Scientist: Let's start with the molecules. The target is a NIPSNAP domain-containing protein from bacteria, and the chain shown may be only one domain of it. The binder is an antibody Fv, with heavy chain HC and light chain LC, each numbered straight along its own sequence.
Target: MITYIELWKAKSTWNDLSKEERENYTNGLGPAIQKLLDNGVQIISWGANDTATVKKVGYDYFAVWSFPSEDAAREFEKMVESVGWHNYFDQVNASGMTTSPQEVIGQMIQAEALAV
Starting design: VH: EVQLVESGAEVKKPGASVKVSCKASGYRFTEYIMHWVRQAPGQRLEWMGWIIVFADKTKYSQKFQDRVTITRDTSASTAYMELSSLRSEDTAIYYCARDVYIVLGPSSTIINLNIAYWGQGTLVTVSS VL: QSALTQPASVSGSPGQSITISCTGTSSDIGKYNDVSWFQQHPGKAPKLMLYDVSERPSGVSSRFSGSKSGNTASLTISGLQAEDEADYYCSSPVSDSTVVFGGGTKLTVL

Co-folded model of the target and the binder:
Amino acid sequence: MITYIELWKAKSTWNDLSKEERENYTNGLGPAIQKLLDNGVQIISWGANDTATVKKVGYDYFAVWSFPSEDAAREFEKMVESVGWHNYFDQVNASGMTTSPQEVIGQMIQAEALAV
Amino acid sequence: EVQLVESGAEVKKPGASVKVSCKASGYRFTEYIMHWVRQAPGQRLEWMGWIIVFADKTKYSQKFQDRVTITRDTSASTAYMELSSLRSEDTAIYYCARDVYIVLGPSSTIINLNIAYWGQGTLVTVSS
Amino acid sequence: QSALTQPASVSGSPGQSITISCTGTSSDIGKYNDVSWFQQHPGKAPKLMLYDVSERPSGVSSRFSGSKSGNTASLTISGLQAEDEADYYCSSPVSDSTVVFGGGTKLTVL
């Protein structure tokens, strides 16, 4: 299981489209997203970033996904490129194997120990 | 698993209205298009209309647009189809059916429309 | 709204392959790759067998395949079985954002 976080913000290329053009683009994403869902990808959450958040990121929206494998995540990234998403949105991602707080904290502690 | 459960059979007189409900489960109700399709006895399937559930936006067949109203209640995960001014020719099984594809925008134009998962059907009989 | 044209009936023997055609126009089948096929047994709701011309939903046998050329889509059933005896319908979106069904084909397995 891979957790995948997208953070994006609209470019002028998106903002300069008409409302109808933006609607048509987003409706065209359905088949690609449905194929992901049919292959075991899950949408965990999508939302708008709250401006009141302490240490907030410089992006307007977030999505959190669960992928069944690294291959599914790489196919997702190819799909995002192929639909021209990056022509309209500036985006950063974070992703990795879904583990536990205990495993993450344990790794953090080991890196501090090695730095001594 | 996607499940669509429709309301029970109805018997109506000419000139009345009927409202059929369709309760959805097993998926995110608001994220898909719901279609309504009818089939008169021994006849072909007839598409009546669709709704983009989250947007409450509809498109109707020209044949039915003066008499059909499609609505939904997102809190109940339920879609509705109302057909008014009933005639004997409206005797049919009425189906709700979900589209294959998730819908992310409220556009009523250029939608990838593939009817997929069907309710069990509701028999509406119109007789005098 | 015009129906898509399907043959009224087709027949075949167990183990044979058959093809059901669905002919439309440049405003529907000729324009879109969103052709769907439905199987309907008597007294039952339609079941999706193919979508997007040739895509099989989970649980549908690989004996069912689809293709499209110009304004005509085709459903092919290989290795015919008795349970394949049913009515078959095609559908397509139309350029005005509506949907049209074919008139239906009764498949008889003899």
How does the starting design sit?

Colleague: On HC alone, as far as steady contacts go. The site is mostly helical, running from target E20 to L37, with strand residues I43 and I44 beside it. From CDR-H1, the R28 side chain hydrogen-bonds to the backbone of target I43, and Y32 hydrogen-bonds to target Q34 and lies against it. CDR-H3 does the rest. Y101 rests on target P31 and Q34, I102 on G30 and I33, L104 on L29 and I33, and N112 on P31. The backbone of I102 also hydrogen-bonds to Q34, and S107 hydrogen-bonds to N27. Keep in mind that these structures, and every gain or loss in binding, are computed, not measured.

Scientist: I'll call the best design so far the baseline, and a mutation stays only if its step improves on that. Step one makes four HC mutations: R to K at position 98, V to N at 100, I to V at 102 and I to L at 111. What's the predicted verdict on binding?

Colleague: In the baseline, R98 and V100 only graze target Q34, I111 grazes N27, and I102 has the contacts I just described. The prediction is unfavorable: far weaker binding. The model finds no dependable placement for any of the four new residues. Swapping greasy V100 for polar N may hurt, but the mutations came together, so none can be singled out. The starting design remains the baseline.

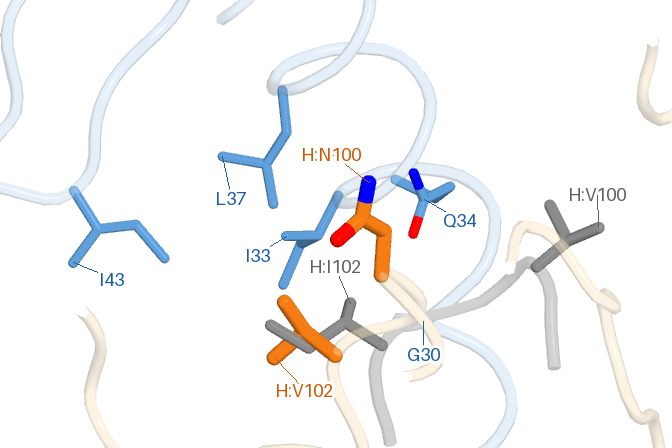
HC I to V at position 102 and V to N at position 100, with old side chains gray, new ones orange, and target residues G30, I33, Q34, L37 and I43 blue. Here and below, any dashes link polar atoms that lie close in one sampled model; the discussion ignores those that don't recur across predictions.

Scientist: Step two is a single HC mutation, Y to F at position 101. How is that variant expected to hold the target compared with the baseline?

Colleague: Y101 lies against target P31 and Q34. The variant is predicted to bind about as the baseline does. F101 rests on the same two residues, which suggests that the aromatic ring matters here and the hydroxyl adds little. The baseline keeps Y101.

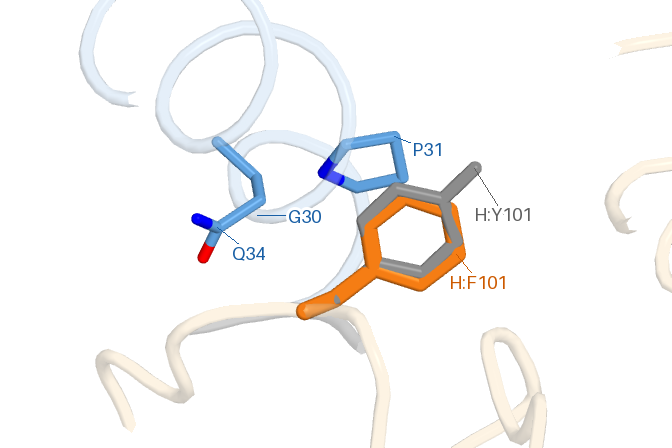
HC Y to F at position 101, with target residues G30, P31 and Q34.

Scientist: Step three changes four HC residues: I to L at position 102, L to I at 104, G to I at 105 and N to D at 112. Is this variant predicted to hold on more tightly?

Colleague: I102 and L104 are the greasy contacts with target G30, I33 and L29, G105 grazes N27, and N112 lies against P31. Seemingly not; the predicted grip loosens badly, and no reliable pose emerges for the new residues. The bulk that I adds in place of G105 could be one cause, but the group can't be untangled. The baseline is unchanged.

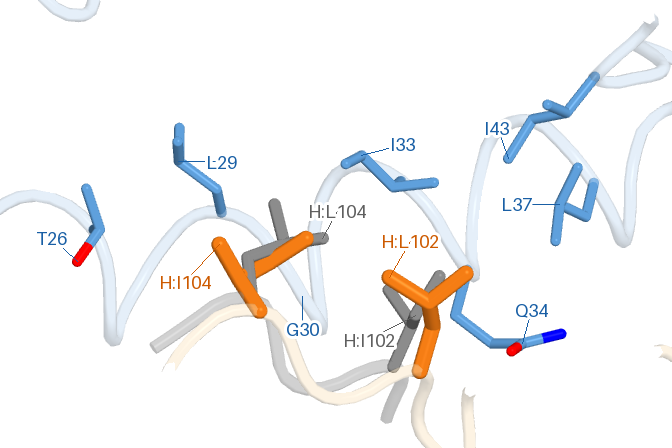
HC I to L at position 102 and L to I at position 104, with target residues T26, L29, G30, I33, Q34, L37 and I43.

Scientist: Step four combines HC R to T at position 28, HC G to T at 105, HC S to E at 108 and LC S to A at 97. Which way does predicted binding move?

Colleague: R28 reaches the backbone of target I43 and G105 grazes N27, while S108 and LC S97 have no steady target contact. Downward: binding is predicted to deteriorate sharply, with no trustworthy placement for the new residues. T is shorter than R and uncharged, so losing the R28 hydrogen bond may contribute, though nothing here isolates it. The baseline stands.

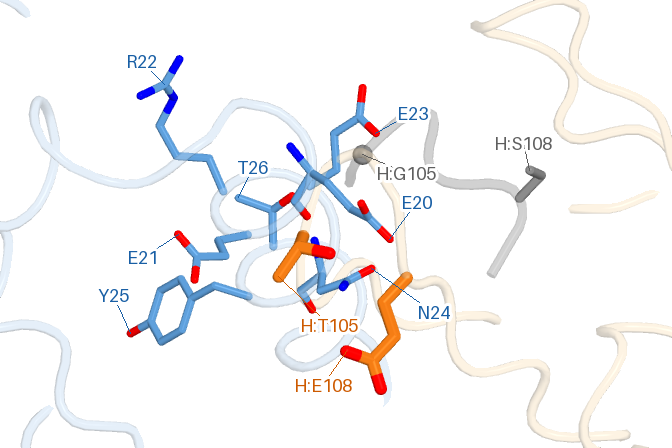
HC G to T at position 105 and S to E at position 108, laid onto the earlier design's pose, with target residues E20, E21, R22, E23, N24, Y25 and T26.

Scientist: Step five is HC R to G at position 98. Up, down or flat, by the prediction?

Colleague: R98 has only slight contact with target Q34. Down, and by a lot, in the prediction. G98 has no confident position. G removes the whole charged side chain, but so slight a contact doesn't explain so large a loss. R98 stays in the baseline.

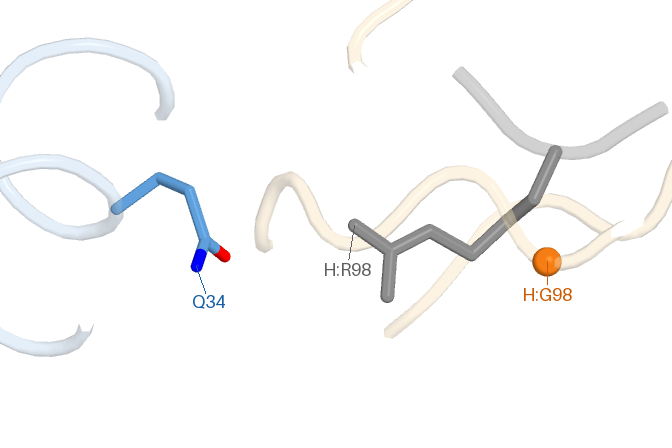
HC R to G at position 98, with target residue Q34.

Scientist: Step six is HC I to G at position 110. Is it predicted to bind more tightly than the baseline?

Colleague: I110 grazes target N27. Yes, more tightly, by a plain predicted margin. G110 lightly touches N24, N27 and G28, and the S107 hydrogen bond shifts from N27 to E23. Perhaps removing a bulky greasy side chain from these polar surroundings eases the fit. G110 joins the baseline.

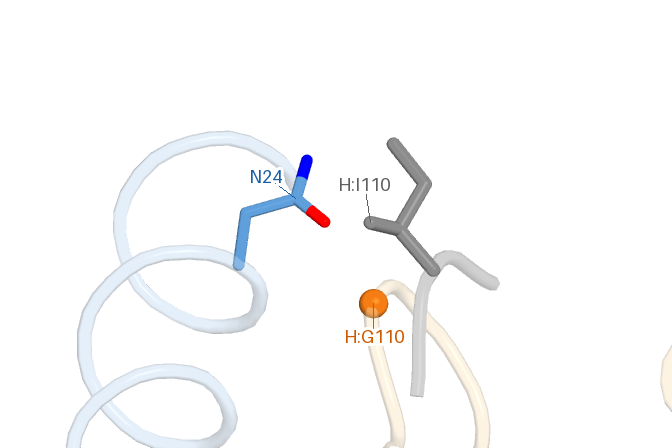
HC I to G at position 110, with target residue N24.

Scientist: Step seven is HC Y to F at position 32. What's the predicted verdict?

Colleague: Y32 hydrogen-bonds to target Q34 and lies against it. Unfavorable: much weaker binding is predicted, and F32 has no settled pose. F keeps the ring but lacks the hydroxyl, so the lost hydrogen bond is the likely reason. The baseline keeps Y32.

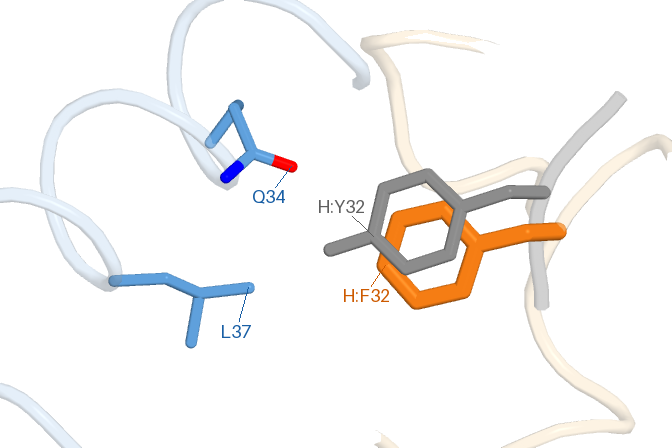
HC Y to F at position 32, with target residues Q34 and L37.

Scientist: Step eight is HC S to R at position 107. How is the variant expected to compare with the baseline?

Colleague: S107 now hydrogen-bonds to target E23 and lies against it, while its backbone hydrogen-bonds to N27. The variant is predicted to bind more weakly, a plain loss. R107 rests on N27, but those hydrogen bonds are gone, as is one from the T109 backbone to N27. The longer side chain probably disturbs a close fit, despite a charge opposite to that of E23. S107 stays.

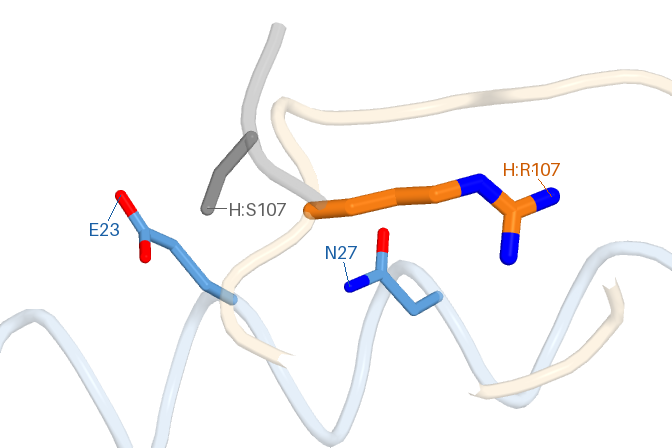
HC S to R at position 107, with target residues E23 and N27.

Scientist: Step nine is HC L to R at position 104. Is it predicted to grip the target more tightly?

Colleague: L104 lies against target L29 and I33. Seemingly not; the predicted grip loosens severely, and R104 has no dependable placement. A charged side chain is probably a poor match for two greasy neighbors. L104 stays.

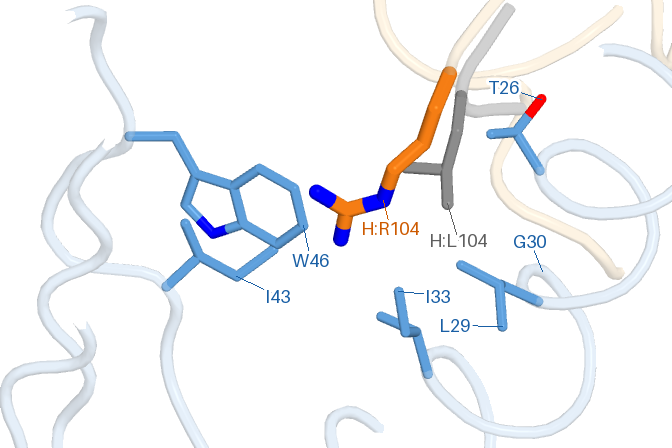
HC L to R at position 104, laid onto the earlier design's pose, with target residues T26, L29, G30, I33, I43 and W46.

Scientist: Step ten is HC V to S at position 100. In which direction does predicted binding go?

Colleague: V100 just grazes target Q34. Downward, with a large predicted loss and no clear pose for S100. S is smaller and more polar than V, which may be why, but the slight contact can't account for the size of the drop. The baseline is unchanged.

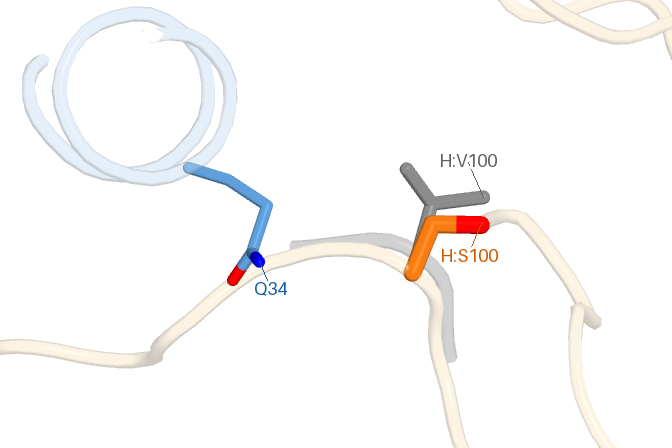
HC V to S at position 100, with target residue Q34.

Scientist: Step eleven is HC E to Y at position 31. Up, down or flat, by the prediction?

Colleague: E31 makes no steady contact with the target. Up, and by a large predicted margin. Y31 lies against target I43, and I102 gains contact with Q34. An aromatic ring probably suits greasy I43 better than a charged side chain does. Y31 joins G110 in the baseline.

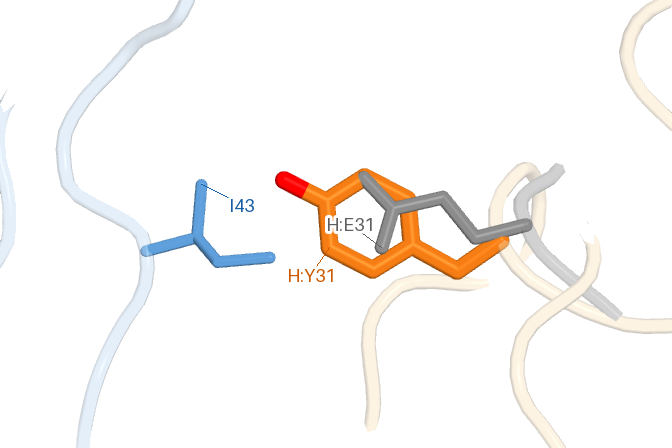
HC E to Y at position 31, with target residue I43.

Scientist: Step twelve brings four mutations: HC V to I at position 103, HC S to E at 108, LC V to T at 94 and LC S to A at 97. Is this variant predicted to bind more tightly than the baseline?

Colleague: V103 and S108 each graze target N27, and the two LC residues have no steady contact. Yes, more tightly, by a plain predicted margin. Yet the contacts at all four positions look the same as before, so they don't explain the gain, and no single mutation earns the credit. All four enter the baseline.

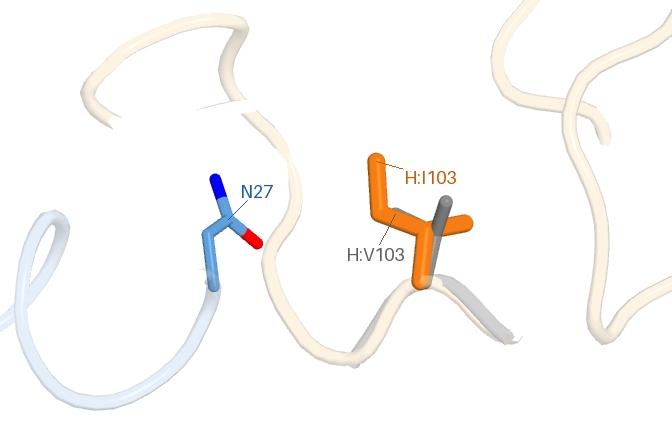
HC V to I at position 103, with target residue N27.

Scientist: Step thirteen is HC T to N at position 109. What's the predicted verdict?

Colleague: T109 hydrogen-bonds to target E23 and lies against it, and its backbone hydrogen-bonds to N27. Indifferent: no real change is predicted. N109 keeps both hydrogen bonds but not the packing against E23. Another polar side chain seems able to do the job. The baseline keeps T109.

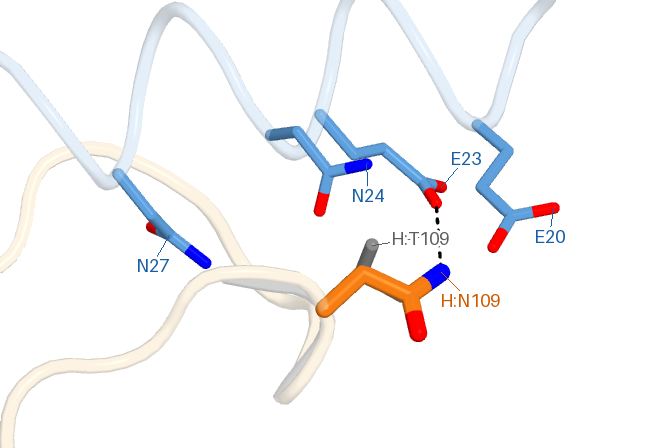
HC T to N at position 109, with target residues E20, E23, N24 and N27.

Scientist: Step fourteen is HC I to F at position 103. How is it expected to bind compared with the baseline?

Colleague: I103 has slight contact with target N27. The variant is predicted to bind far more weakly, and F103 finds no reliable pose. The larger aromatic ring may simply not fit. I103 stays.

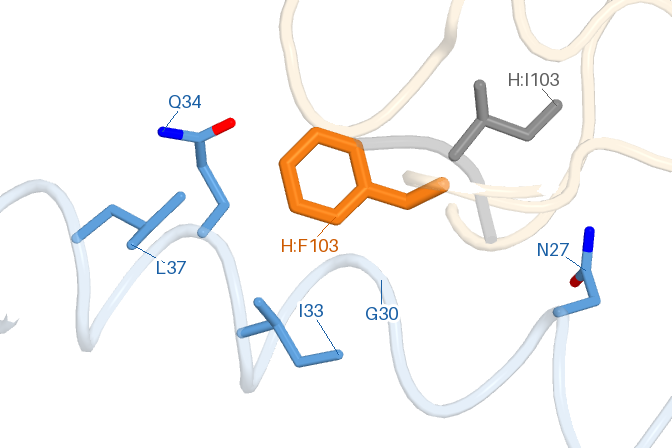
HC I to F at position 103, with target residues N27, G30, I33, Q34 and L37.

Scientist: Step fifteen moves to LC, P to F at position 57. Is it predicted to tighten the hold?

Colleague: P57, in CDR-L2, has no steady target contact. Seemingly not; the predicted grip stays similar. F57 doesn't reach the target either, which fits the flat result. P57 stays.

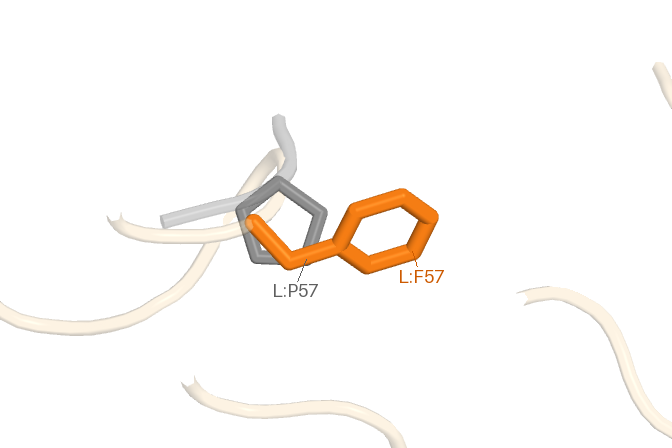
LC P to F at position 57, where no target residue is close enough to be drawn.

Scientist: Step sixteen changes four HC residues: V to R at position 100, L to S at 104, S to L at 107 and G to N at 110. Which way does predicted binding go?

Colleague: V100 grazes target Q34 and L104 rests on L29 and I33. S107 hydrogen-bonds to E23 and, through its backbone, to N27, while the G110 backbone hydrogen-bonds to N24. Downward, steeply, in the prediction, with no dependable pose for the new residues. Greasy and polar side chains trade places at 104 and 107, a plausible cause, but the four can't be separated. The baseline holds.

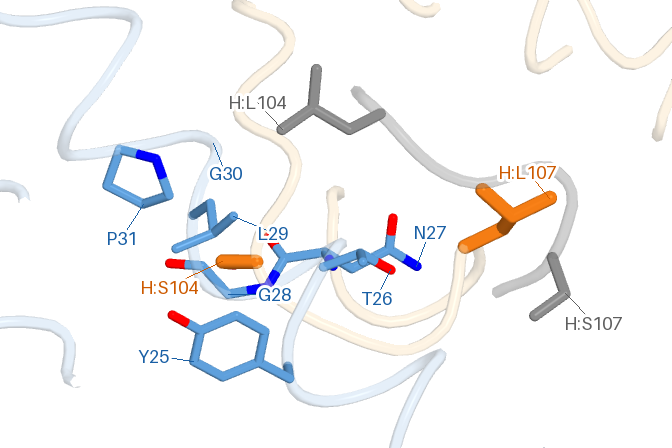
HC L to S at position 104 and S to L at position 107, laid onto the earlier design's pose, with target residues Y25, T26, N27, G28, L29, G30 and P31.

Scientist: Step seventeen is HC Y to N at position 32. Up, down or flat, by the prediction?

Colleague: Y32 still hydrogen-bonds to target Q34 and lies against it. Down, by a large predicted margin, and N32 has no settled placement. N is polar but has no aromatic ring, so polarity alone seems not to be enough. Y32 stays.

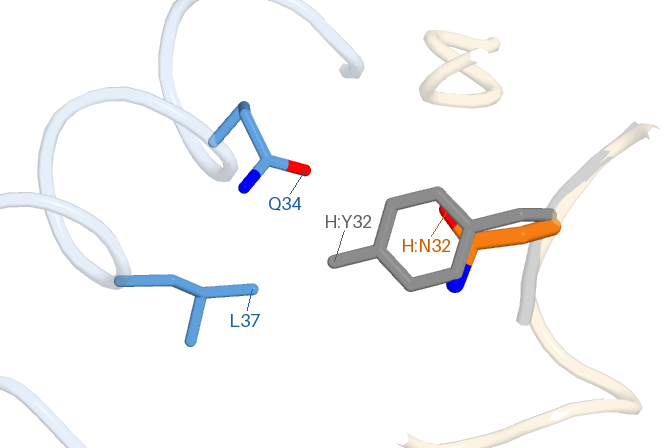
HC Y to N at position 32, laid onto the earlier design's pose, with target residues Q34 and L37.

Scientist: So which design comes out best?

Colleague: The step-twelve baseline, predicted to bind far better than the start. It carries Y31, I103, E108 and G110 on HC, and T94 and A97 on LC.
Final design: VH: EVQLVESGAEVKKPGASVKVSCKASGYRFTYYIMHWVRQAPGQRLEWMGWIIVFADKTKYSQKFQDRVTITRDTSASTAYMELSSLRSEDTAIYYCARDVYIILGPSETGINLNIAYWGQGTLVTVSS VL: QSALTQPASVSGSPGQSITISCTGTSSDIGKYNDVSWFQQHPGKAPKLMLYDVSERPSGVSSRFSGSKSGNTASLTISGLQAEDEADYYCSSPTSDATVVFGGGTKLTVL

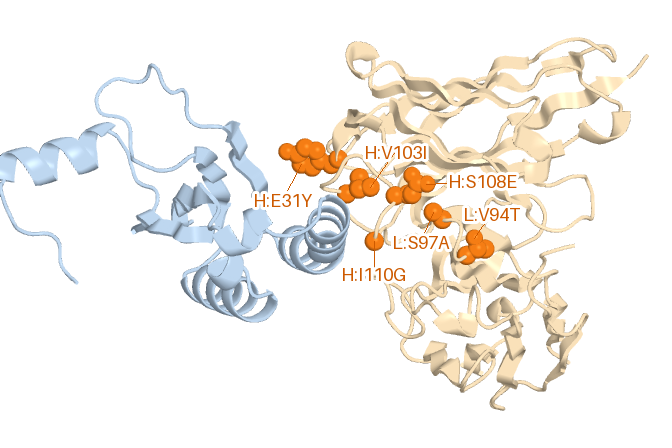
The whole final complex, with the target pale blue, the binder pale orange, and side chains that differ from the start shown as orange spheres.

Scientist: What does this target want from a binder?

Colleague: The predictions favor an HC-led interface with three parts. Beside target Q34 and I43, they favor Y at positions 31 and 32. Position 32 seems to need both ring and hydroxyl, since F and N are each predicted to cost a great deal there. Position 101 also rests on Q34, but F is expected to serve as well as Y.

Against target L29, G30 and I33, greasy side chains at 102 and 104 look favorable. R at 104 is predicted to do badly by itself, while the subtler swaps at both positions were tried only in groups.

Near target E23, N24 and N27, the predictions favor small or polar residues: S at 107, T or N at 109, and G rather than I at 110.

Scientist: And what should a designer avoid?

Colleague: The predictions argue against F at 103, though I is tolerated, and against R at 107. They also favor leaving R98 and V100 alone: G98 and S100 each bring a large predicted loss, for reasons the contacts don't show. R28 has a clear hydrogen bond that looks worth keeping, but its replacement was never tested alone, and neither were those of G105 and N112. LC makes no steady contact, so changes there are harder to interpret.